Scientist: How does our starting nanobody sit on its target, an HPt domain-containing protein?

Target: MNDGNGKTADGPGAQIFSPPNSVRQKVTGSGGPTPEMLAKADAAIKKMTEDYPSWAINEVDRLGELIQLEADDQKGDQERLKEAYKLSHDMRGQGGSFGYPMITGVAGSFCNFVNSLDAIDGKAVDILQAHVKAMRAVLQNRIAGDGGPIGAKILDGLNKAVAKYAASKG

Starting nanobody: QVQLQESGGGLVQAGGSLRLSCVASGRVFPNMYYVWFRQAPGKERKFVAAIRFRLTVSAESVKGRFTISRDNAKNTVHLQMNSLKPEDTAVYYCHSIDLEEGADYWGKGTQVTVSS

Predicted starting complex, target first:
Amino acid sequence: MNDGNGKTADGPGAQIFSPPNSVRQKVTGSGGPTPEMLAKADAAIKKMTEDYPSWAINEVDRLGELIQLEADDQKGDQERLKEAYKLSHDMRGQGGSFGYPMITGVAGSFCNFVNSLDAIDGKAVDILQAHVKAMRAVLQNRIAGDGGPIGAKILDGLNKAVAKYAASKG
Amino acid sequence: QVQLQESGGGLVQAGGSLRLSCVASGRVFPNMYYVWFRQAPGKERKFVAAIRFRLTVSAESVKGRFTISRDNAKNTVHLQMNSLKPEDTAVYYCHSIDLEEGADYWGKGTQVTVSS
């Protein structure tokens, strides 16, 4: 992550903010902002950041539903995996914006793994489920930021599982 | 720069519905916040609802009646207003926020008048 100053977030739940030298500017248009309006906008931004984990858990639960593959419905399984790819890709793009780069990392690994699969088997499903469980744990425990040593361990474990699966197919 | 244009306001009877639109043009980015504010005559502007990506927050006074949504393909944010009350009478302003550039943008507003 490139934050330009090397600082990490501190306090409960790490946060990632805009570069420290960013300055709000006078807006264009009629009715320009007052300090009270900017404060209300900032409060809404703060509220959204506080709400993100609860909101995102619903997305993770949807991912979990999509990877419940059915033996007698290969075409349906492929369509569900397509949707899972799209959803995880969106989560990859959003996690860091709300201060959850762990979600960006795990969702990224999820979507790369789905995209790498030629055929779906039970072991691939188990690996996808491990990603879903990891994302749920990050969000349920509000593990903002990179998650420190525990976050690194989670990502390493998922990366190793994916690599082991890829090696078994080669 | 981002330019915002609100539309969809008008006169409606209490209990009715209106759908406001805010079209963003210029250097618009997917991670921008969009906020609806409203200003009743003689009052300060009050927060109504905000959206970023698909995540929303609404003021308690409009929860269950107003829904904010976003169409990224059209760079348009909507405010669906149902069960309108005379107290909802105000000029509604669209506001966008680019936290990374530290920039705020406002539209000119659209009048909503709810008659009893």

Colleague: All structures and outcomes here are computed, with no experiments behind them. Numbering runs sequentially along each chain, without an antibody scheme.

The binder's CDR2 lies against a helical surface: R52, F53 and L55 cover target M48, W55 and F98, while R54 forms salt bridges with target E59 and D90. Binder Y33, I97 and L99 surround target I45. Framework residues F37, R45, F47 and W106 extend the interface, and CDR3's D104 pairs with target R24.

Scientist: What happens with R52F and F53Y in the binder?

Colleague: This variant is predicted to bind far worse. Phenylalanine cannot keep R52's hydrogen bond to the backbone of target S97, and tyrosine adds a hydroxyl near target Q94. The complex cannot be modelled reliably, so either substitution could be responsible.

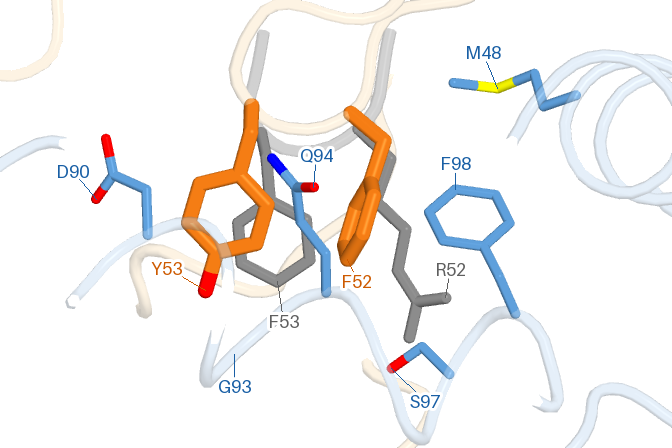
R52F and F53Y near target M48, Q94, S97 and F98, with old side chains gray, new ones orange and target residues blue. Here and below, any dashes link polar atoms that lie close in one sampled model; the text counts only contacts that most of the models share.

Scientist: And R52L with L99T?

Colleague: The predicted effect is strongly negative, with no dependable placement. Leucine gives up the same hydrogen bond, and threonine offers target I45 less hydrophobic surface than binder L99 does. Both may contribute.

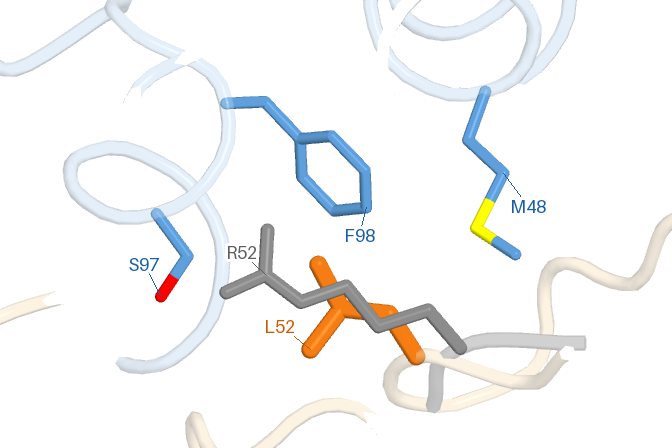
R52L beside target M48, S97 and F98.

Scientist: What about E100L and G102A in CDR3?

Colleague: That pair is predicted to bind worse. Binder E100 has no consistent partner, but G102 shares a backbone hydrogen bond with target Q25. Alanine might restrict the loop, though the variant's position is too uncertain to tell.

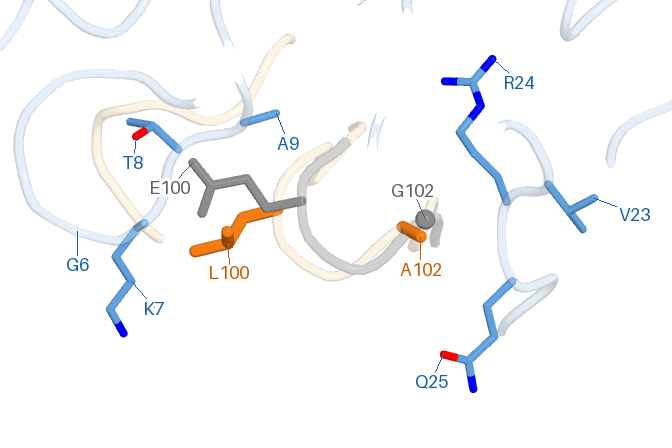
G102A and E100L with target residues including R24 and Q25.

Scientist: How do Y33R and I51T fare?

Colleague: Predicted binding is much worse, and no clear arrangement emerges. Binder Y33 rests on target I45 and M48, whereas I51 only grazes M48. Putting a charge against that nonpolar patch is a plausible cost.

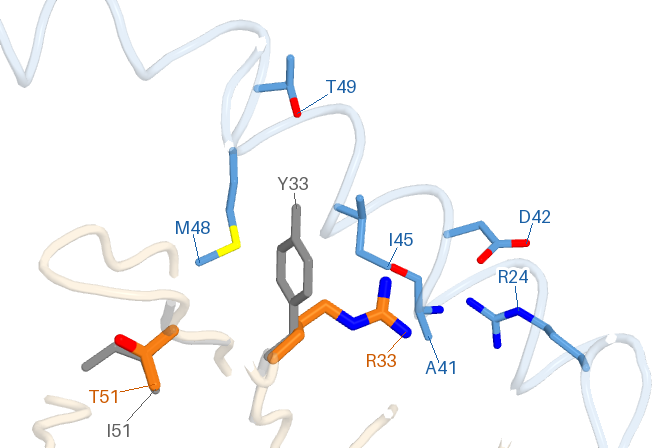
Y33R and I51T laid onto the earlier design's pose, near target I45 and M48.

Scientist: Suppose we combine I51K and V57I.

Colleague: The predicted effect is large and negative. Binder V57 lies against target K47 and M48, where isoleucine might crowd, while the new lysine could disturb the base of CDR2. There is no trustworthy complex to check either idea against.

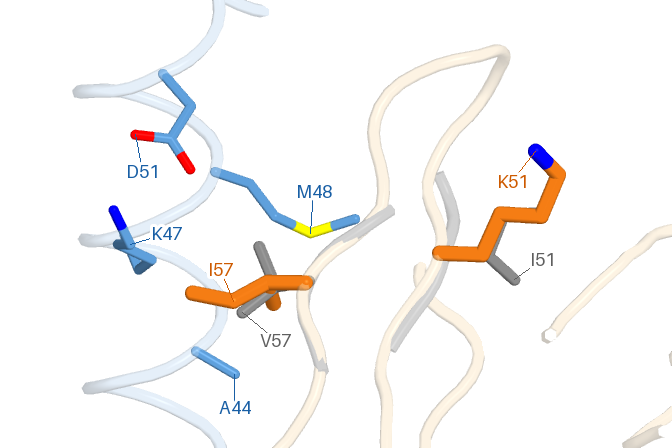
V57I and I51K laid onto the earlier design's pose, near target K47 and M48.

Scientist: What do F29S, R54K and L55G do?

Colleague: They make predicted binding far worse and leave the placement unresolved. Binder F29 has no regular contact, and lysine keeps R54's charge with less reach. Glycine removes the side chain lying against target M48, Y52 and W55, making L55G my main suspect.

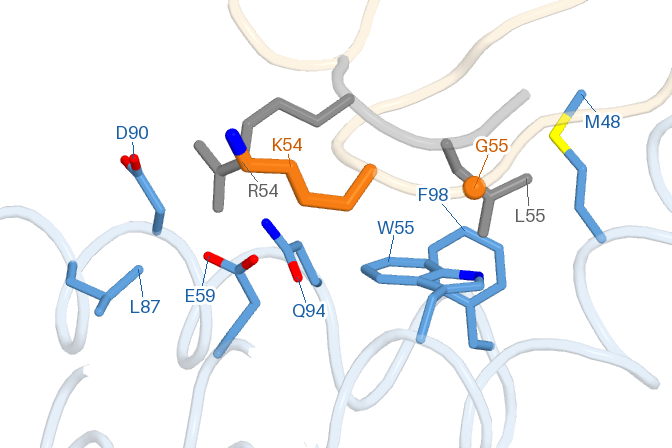
R54K and L55G near target M48, W55, E59 and D90.

Scientist: And R52L alongside L99E and G102K?

Colleague: This variant is predicted to bind worse. It removes the arginine that bonds to target S97 and adds charges at positions that contact target I45 and Q25. Its own contacts are uncertain, so the cause stays open.

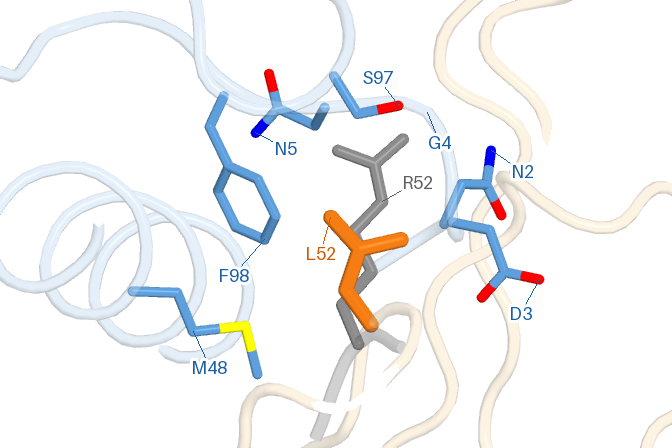
R52L with target residues including M48, S97 and F98.

Scientist: What comes of F53L and V57H?

Colleague: A strongly negative predicted effect, without a settled binding mode. Leucine lacks the flat ring that binder F53 presents to target Q94, S97 and F98, and histidine may fit poorly beside target K47 and M48.

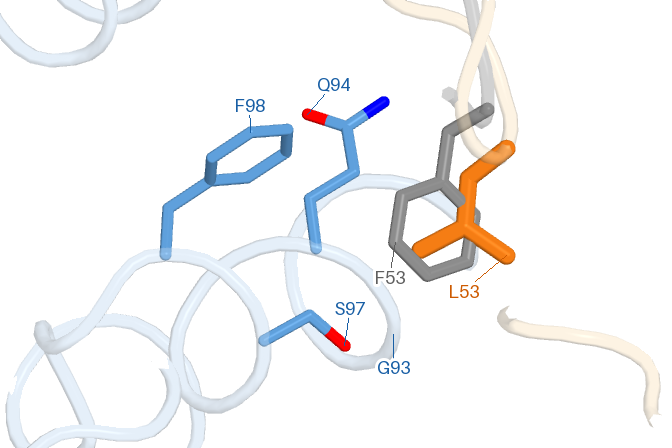
F53L beside target G93, Q94, S97 and F98.

Scientist: How about Y33V with F53Y?

Colleague: It is predicted to bind far better and becomes the parent sequence. Binder V33 keeps target I45 but releases M48, while Y53 lies against target Q94 and F98. Binder R52 gains a hydrogen bond to target T49, L55 reaches target D51, and F37 trades target A41 for M37. Binder R54's bridge to target E59 and R45's backbone bond to target K40 disappear. The smaller valine may let CDR2 settle differently, but neither substitution is tested alone.

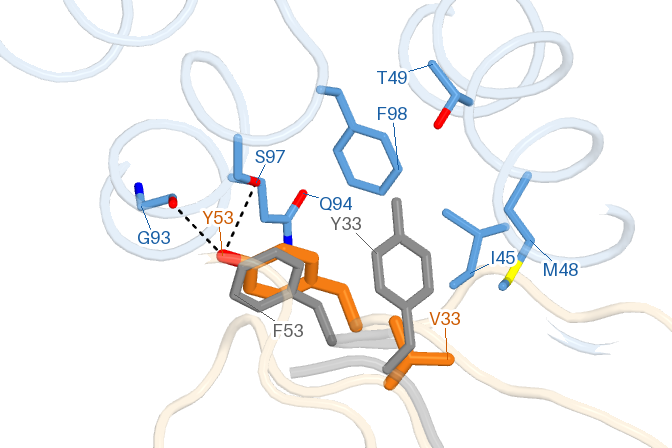
F53Y and Y33V near target I45, M48, Q94 and F98.

Scientist: From there, what do V57D and D104H change?

Colleague: The predicted effect is about neutral, so the parent sequence stays. The binder shifts, with D57 keeping target K47 but leaving A44. Binder H104 gives up the salt bridge to target R24 and contact with V27 for contact with L38 and a backbone hydrogen bond to Q25. Binder R54 regains target E59, so gains and losses may cancel.

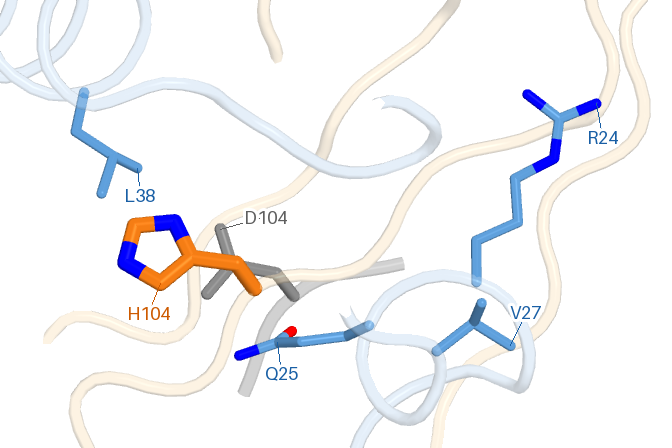
D104H among target R24, Q25, V27 and L38.

Scientist: What about I51F, R52V and Y53T together?

Colleague: That variant is predicted to bind far worse and cannot be placed reliably. Valine forfeits arginine's hydrogen bonds to target T49 and S97, threonine removes a ring beside target F98, and phenylalanine adds bulk at a marginal contact. The short branched side chains probably cover this patch poorly.

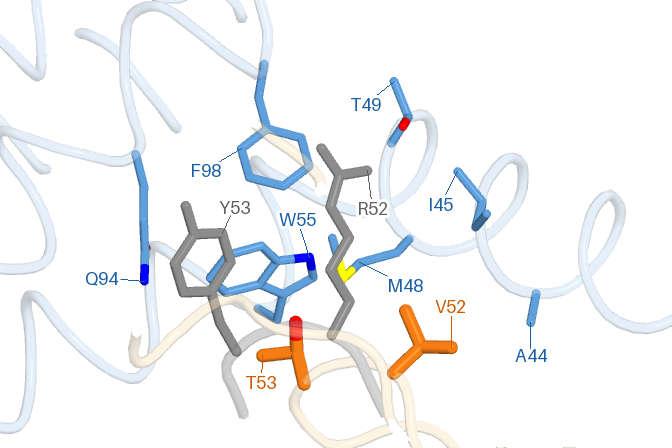
R52V and Y53T near target M48, T49, Q94 and F98.

Scientist: And R52F, G102K and D104H?

Colleague: The predicted effect is positive, and all three enter the parent sequence. Binder F52 exchanges arginine's hydrogen bonds for a ring against target I45, M48, S97 and F98, a largely nonpolar site. Binder H104 leaves target R24 for P33 and L38, while K102 has no lasting partner. Binder Y53 also gains target S97, R54 regains E59, and V57 reaches M48.

The F52 and Y53 pair fares badly in the starting design, so context matters. Perhaps V33 leaves room that Y33 does not.

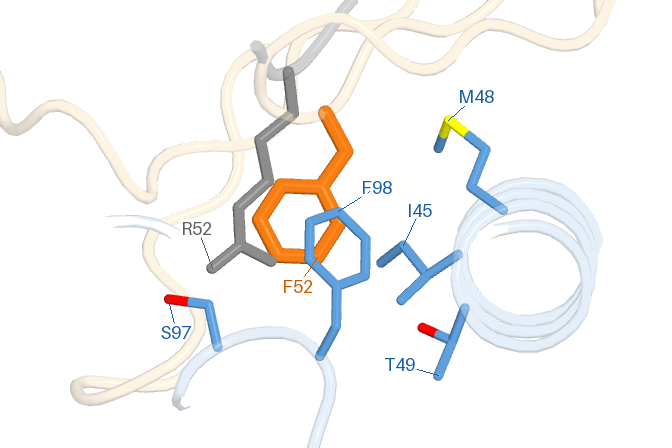
R52F among target I45, M48, T49, S97 and F98.

Scientist: What follows from Y53G and L99H?

Colleague: Much worse predicted binding, with no credible placement. In the parent sequence, Y53 covers target Q94, S97 and F98 and hydrogen bonds to S97 and the G93 backbone. Glycine removes that side chain, which probably matters more than altering binder L99's glancing contact with target I45.

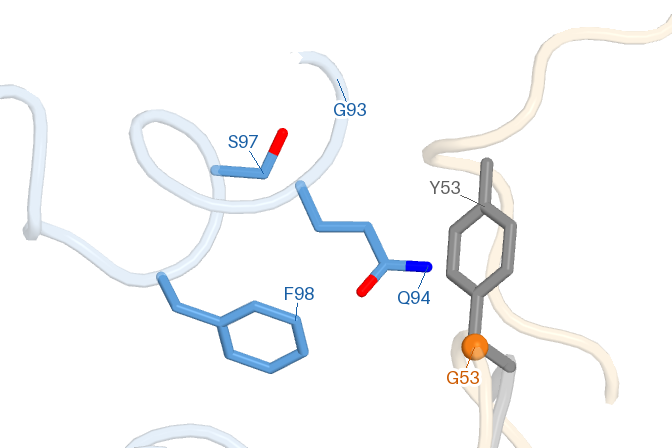
Y53G beside target G93, Q94, S97 and F98.

Scientist: How does the variant with R54Y, L55V and Y105L compare?

Colleague: It is predicted to bind far worse. Tyrosine cannot keep the salt bridge to target E59, and valine may fall short of the surface leucine covers on target M48, D51, Y52, W55 and F98. Binder Y105 only brushes target K26. These are inferences from the parent sequence, since the new complex is uncertain.

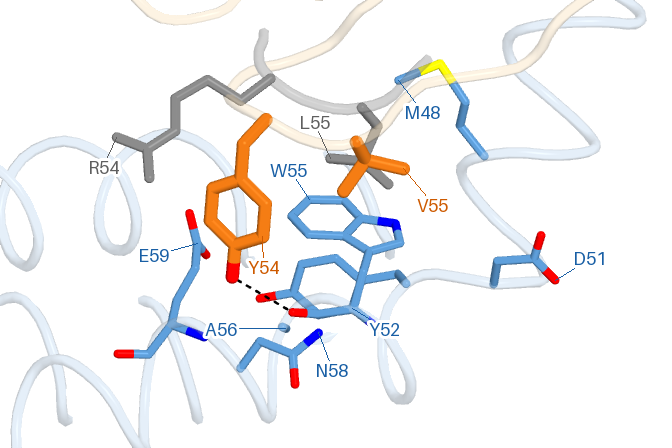
L55V and R54Y near target M48, Y52, W55 and E59.

Scientist: What if Y53R accompanies V57D?

Colleague: The predicted effect is strongly negative. The binder moves, and R53 meets target W55 and forms a salt bridge with D90, abandoning tyrosine's contacts. Binder D57 retains only target K47, F52 loses target M48, and F37 loses target M37. The new bridge and gains elsewhere apparently cannot repay the lost packing.

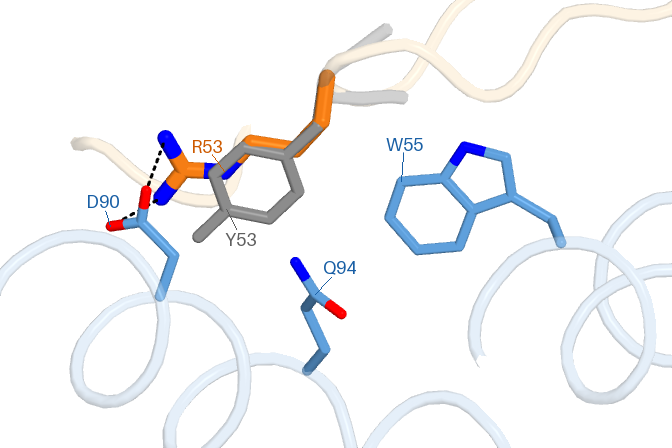
Y53R near target W55, D90 and Q94, with the old binder laid onto the new pose.

Scientist: And I51K, F52L and E101L?

Colleague: This combination is predicted to bind worse. In a shifted complex, binder L52 keeps target M48 and F98 but loses I45 and S97, V57 loses target A44, and K51 remains peripheral. Binder L101 finds target I16, and W106 bonds to the target G31 backbone. Leucine's reduced coverage may outweigh those additions.

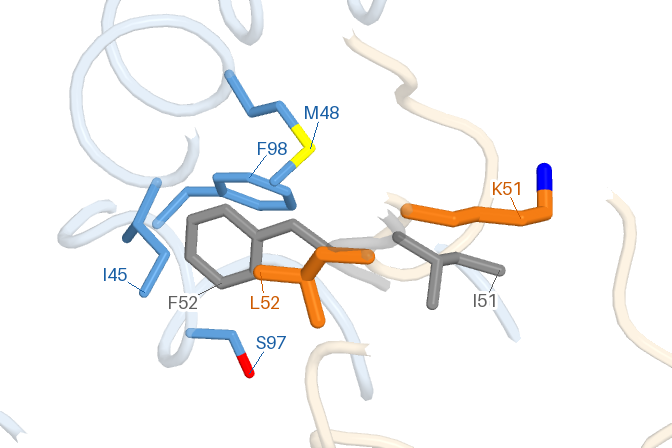
F52L and I51K near target I45, M48, S97 and F98.

Scientist: What do I51Y and K102E give?

Colleague: Far worse predicted binding and an unresolved complex. Neither binder position makes much contact in the parent sequence, so the contacts do not explain this result.

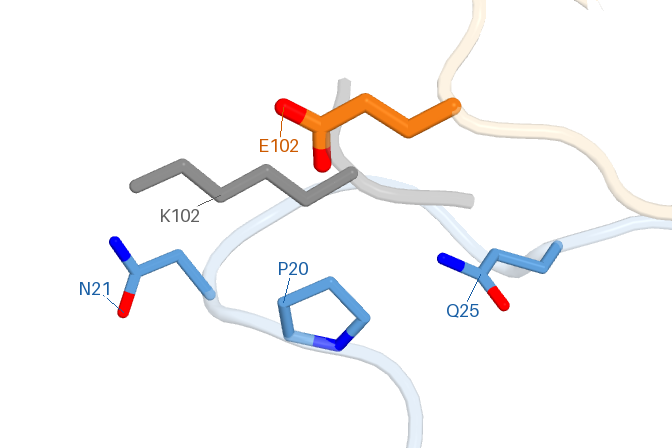
K102E with target P20, N21 and Q25.

Scientist: How about R54K with V57D?

Colleague: This variant is predicted to bind better and becomes the parent sequence. The binder shifts, and K54 stays against target W55 without the E59 salt bridge. Binder D57 keeps valine's contacts with target A44, K47 and M48. Its charge may suit K47, although no salt bridge is modelled. V57D also appears in neutral and unfavorable variants, so it cannot take the credit alone.

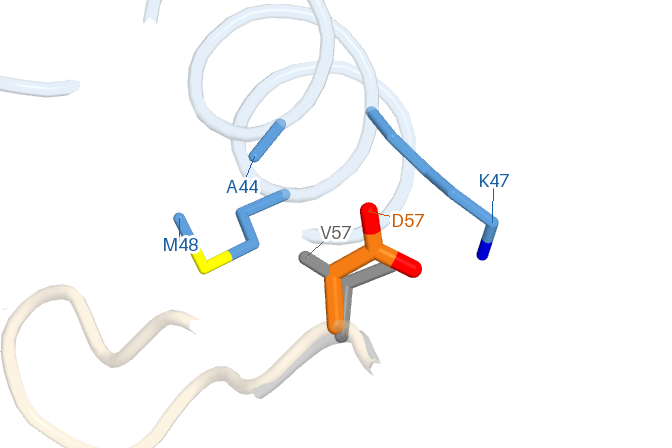
V57D near target A44, K47 and M48, with the old binder laid onto the new pose.

Scientist: Which design is best overall?

Colleague: That one, carrying Y33V, R52F, F53Y, R54K, V57D, G102K and D104H. It is predicted to bind far better than the start, with a confidently modelled interface.

Final nanobody: QVQLQESGGGLVQAGGSLRLSCVASGRVFPNMVYVWFRQAPGKERKFVAAIFYKLTDSAESVKGRFTISRDNAKNTVHLQMNSLKPEDTAVYYCHSIDLEEKAHYWGKGTQVTVSS

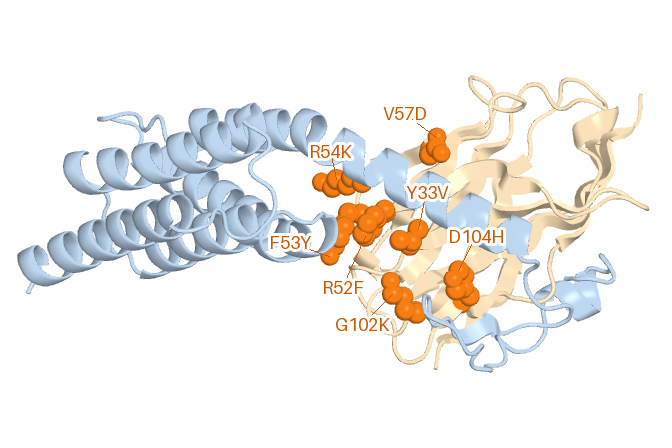
The final complex, with the target pale blue, the binder pale orange and side chains that differ from the start as orange spheres.

Scientist: So what does this target want from a binder?

Colleague: The predictions favor close, largely hydrophobic coverage of target I45, M48, W55 and F98. On the binder, that means a small nonpolar residue at 33 together with phenylalanine at 52, tyrosine at 53 for packing and hydrogen bonds, and leucine at 55. Framework F37, R45 and F47 cover target M37, K40 and A44, while binder H104 and W106 lie against target L38 and P33, respectively.

Charge is accommodated at binder 54 and 57, yet the starting salt bridges appear dispensable. The predictions argue against losing the ring at 53, shortening 55 or putting arginine at 33. Every variant altering I51 or L99 also fares worse, though always with other substitutions, so these preferences are best judged in combination.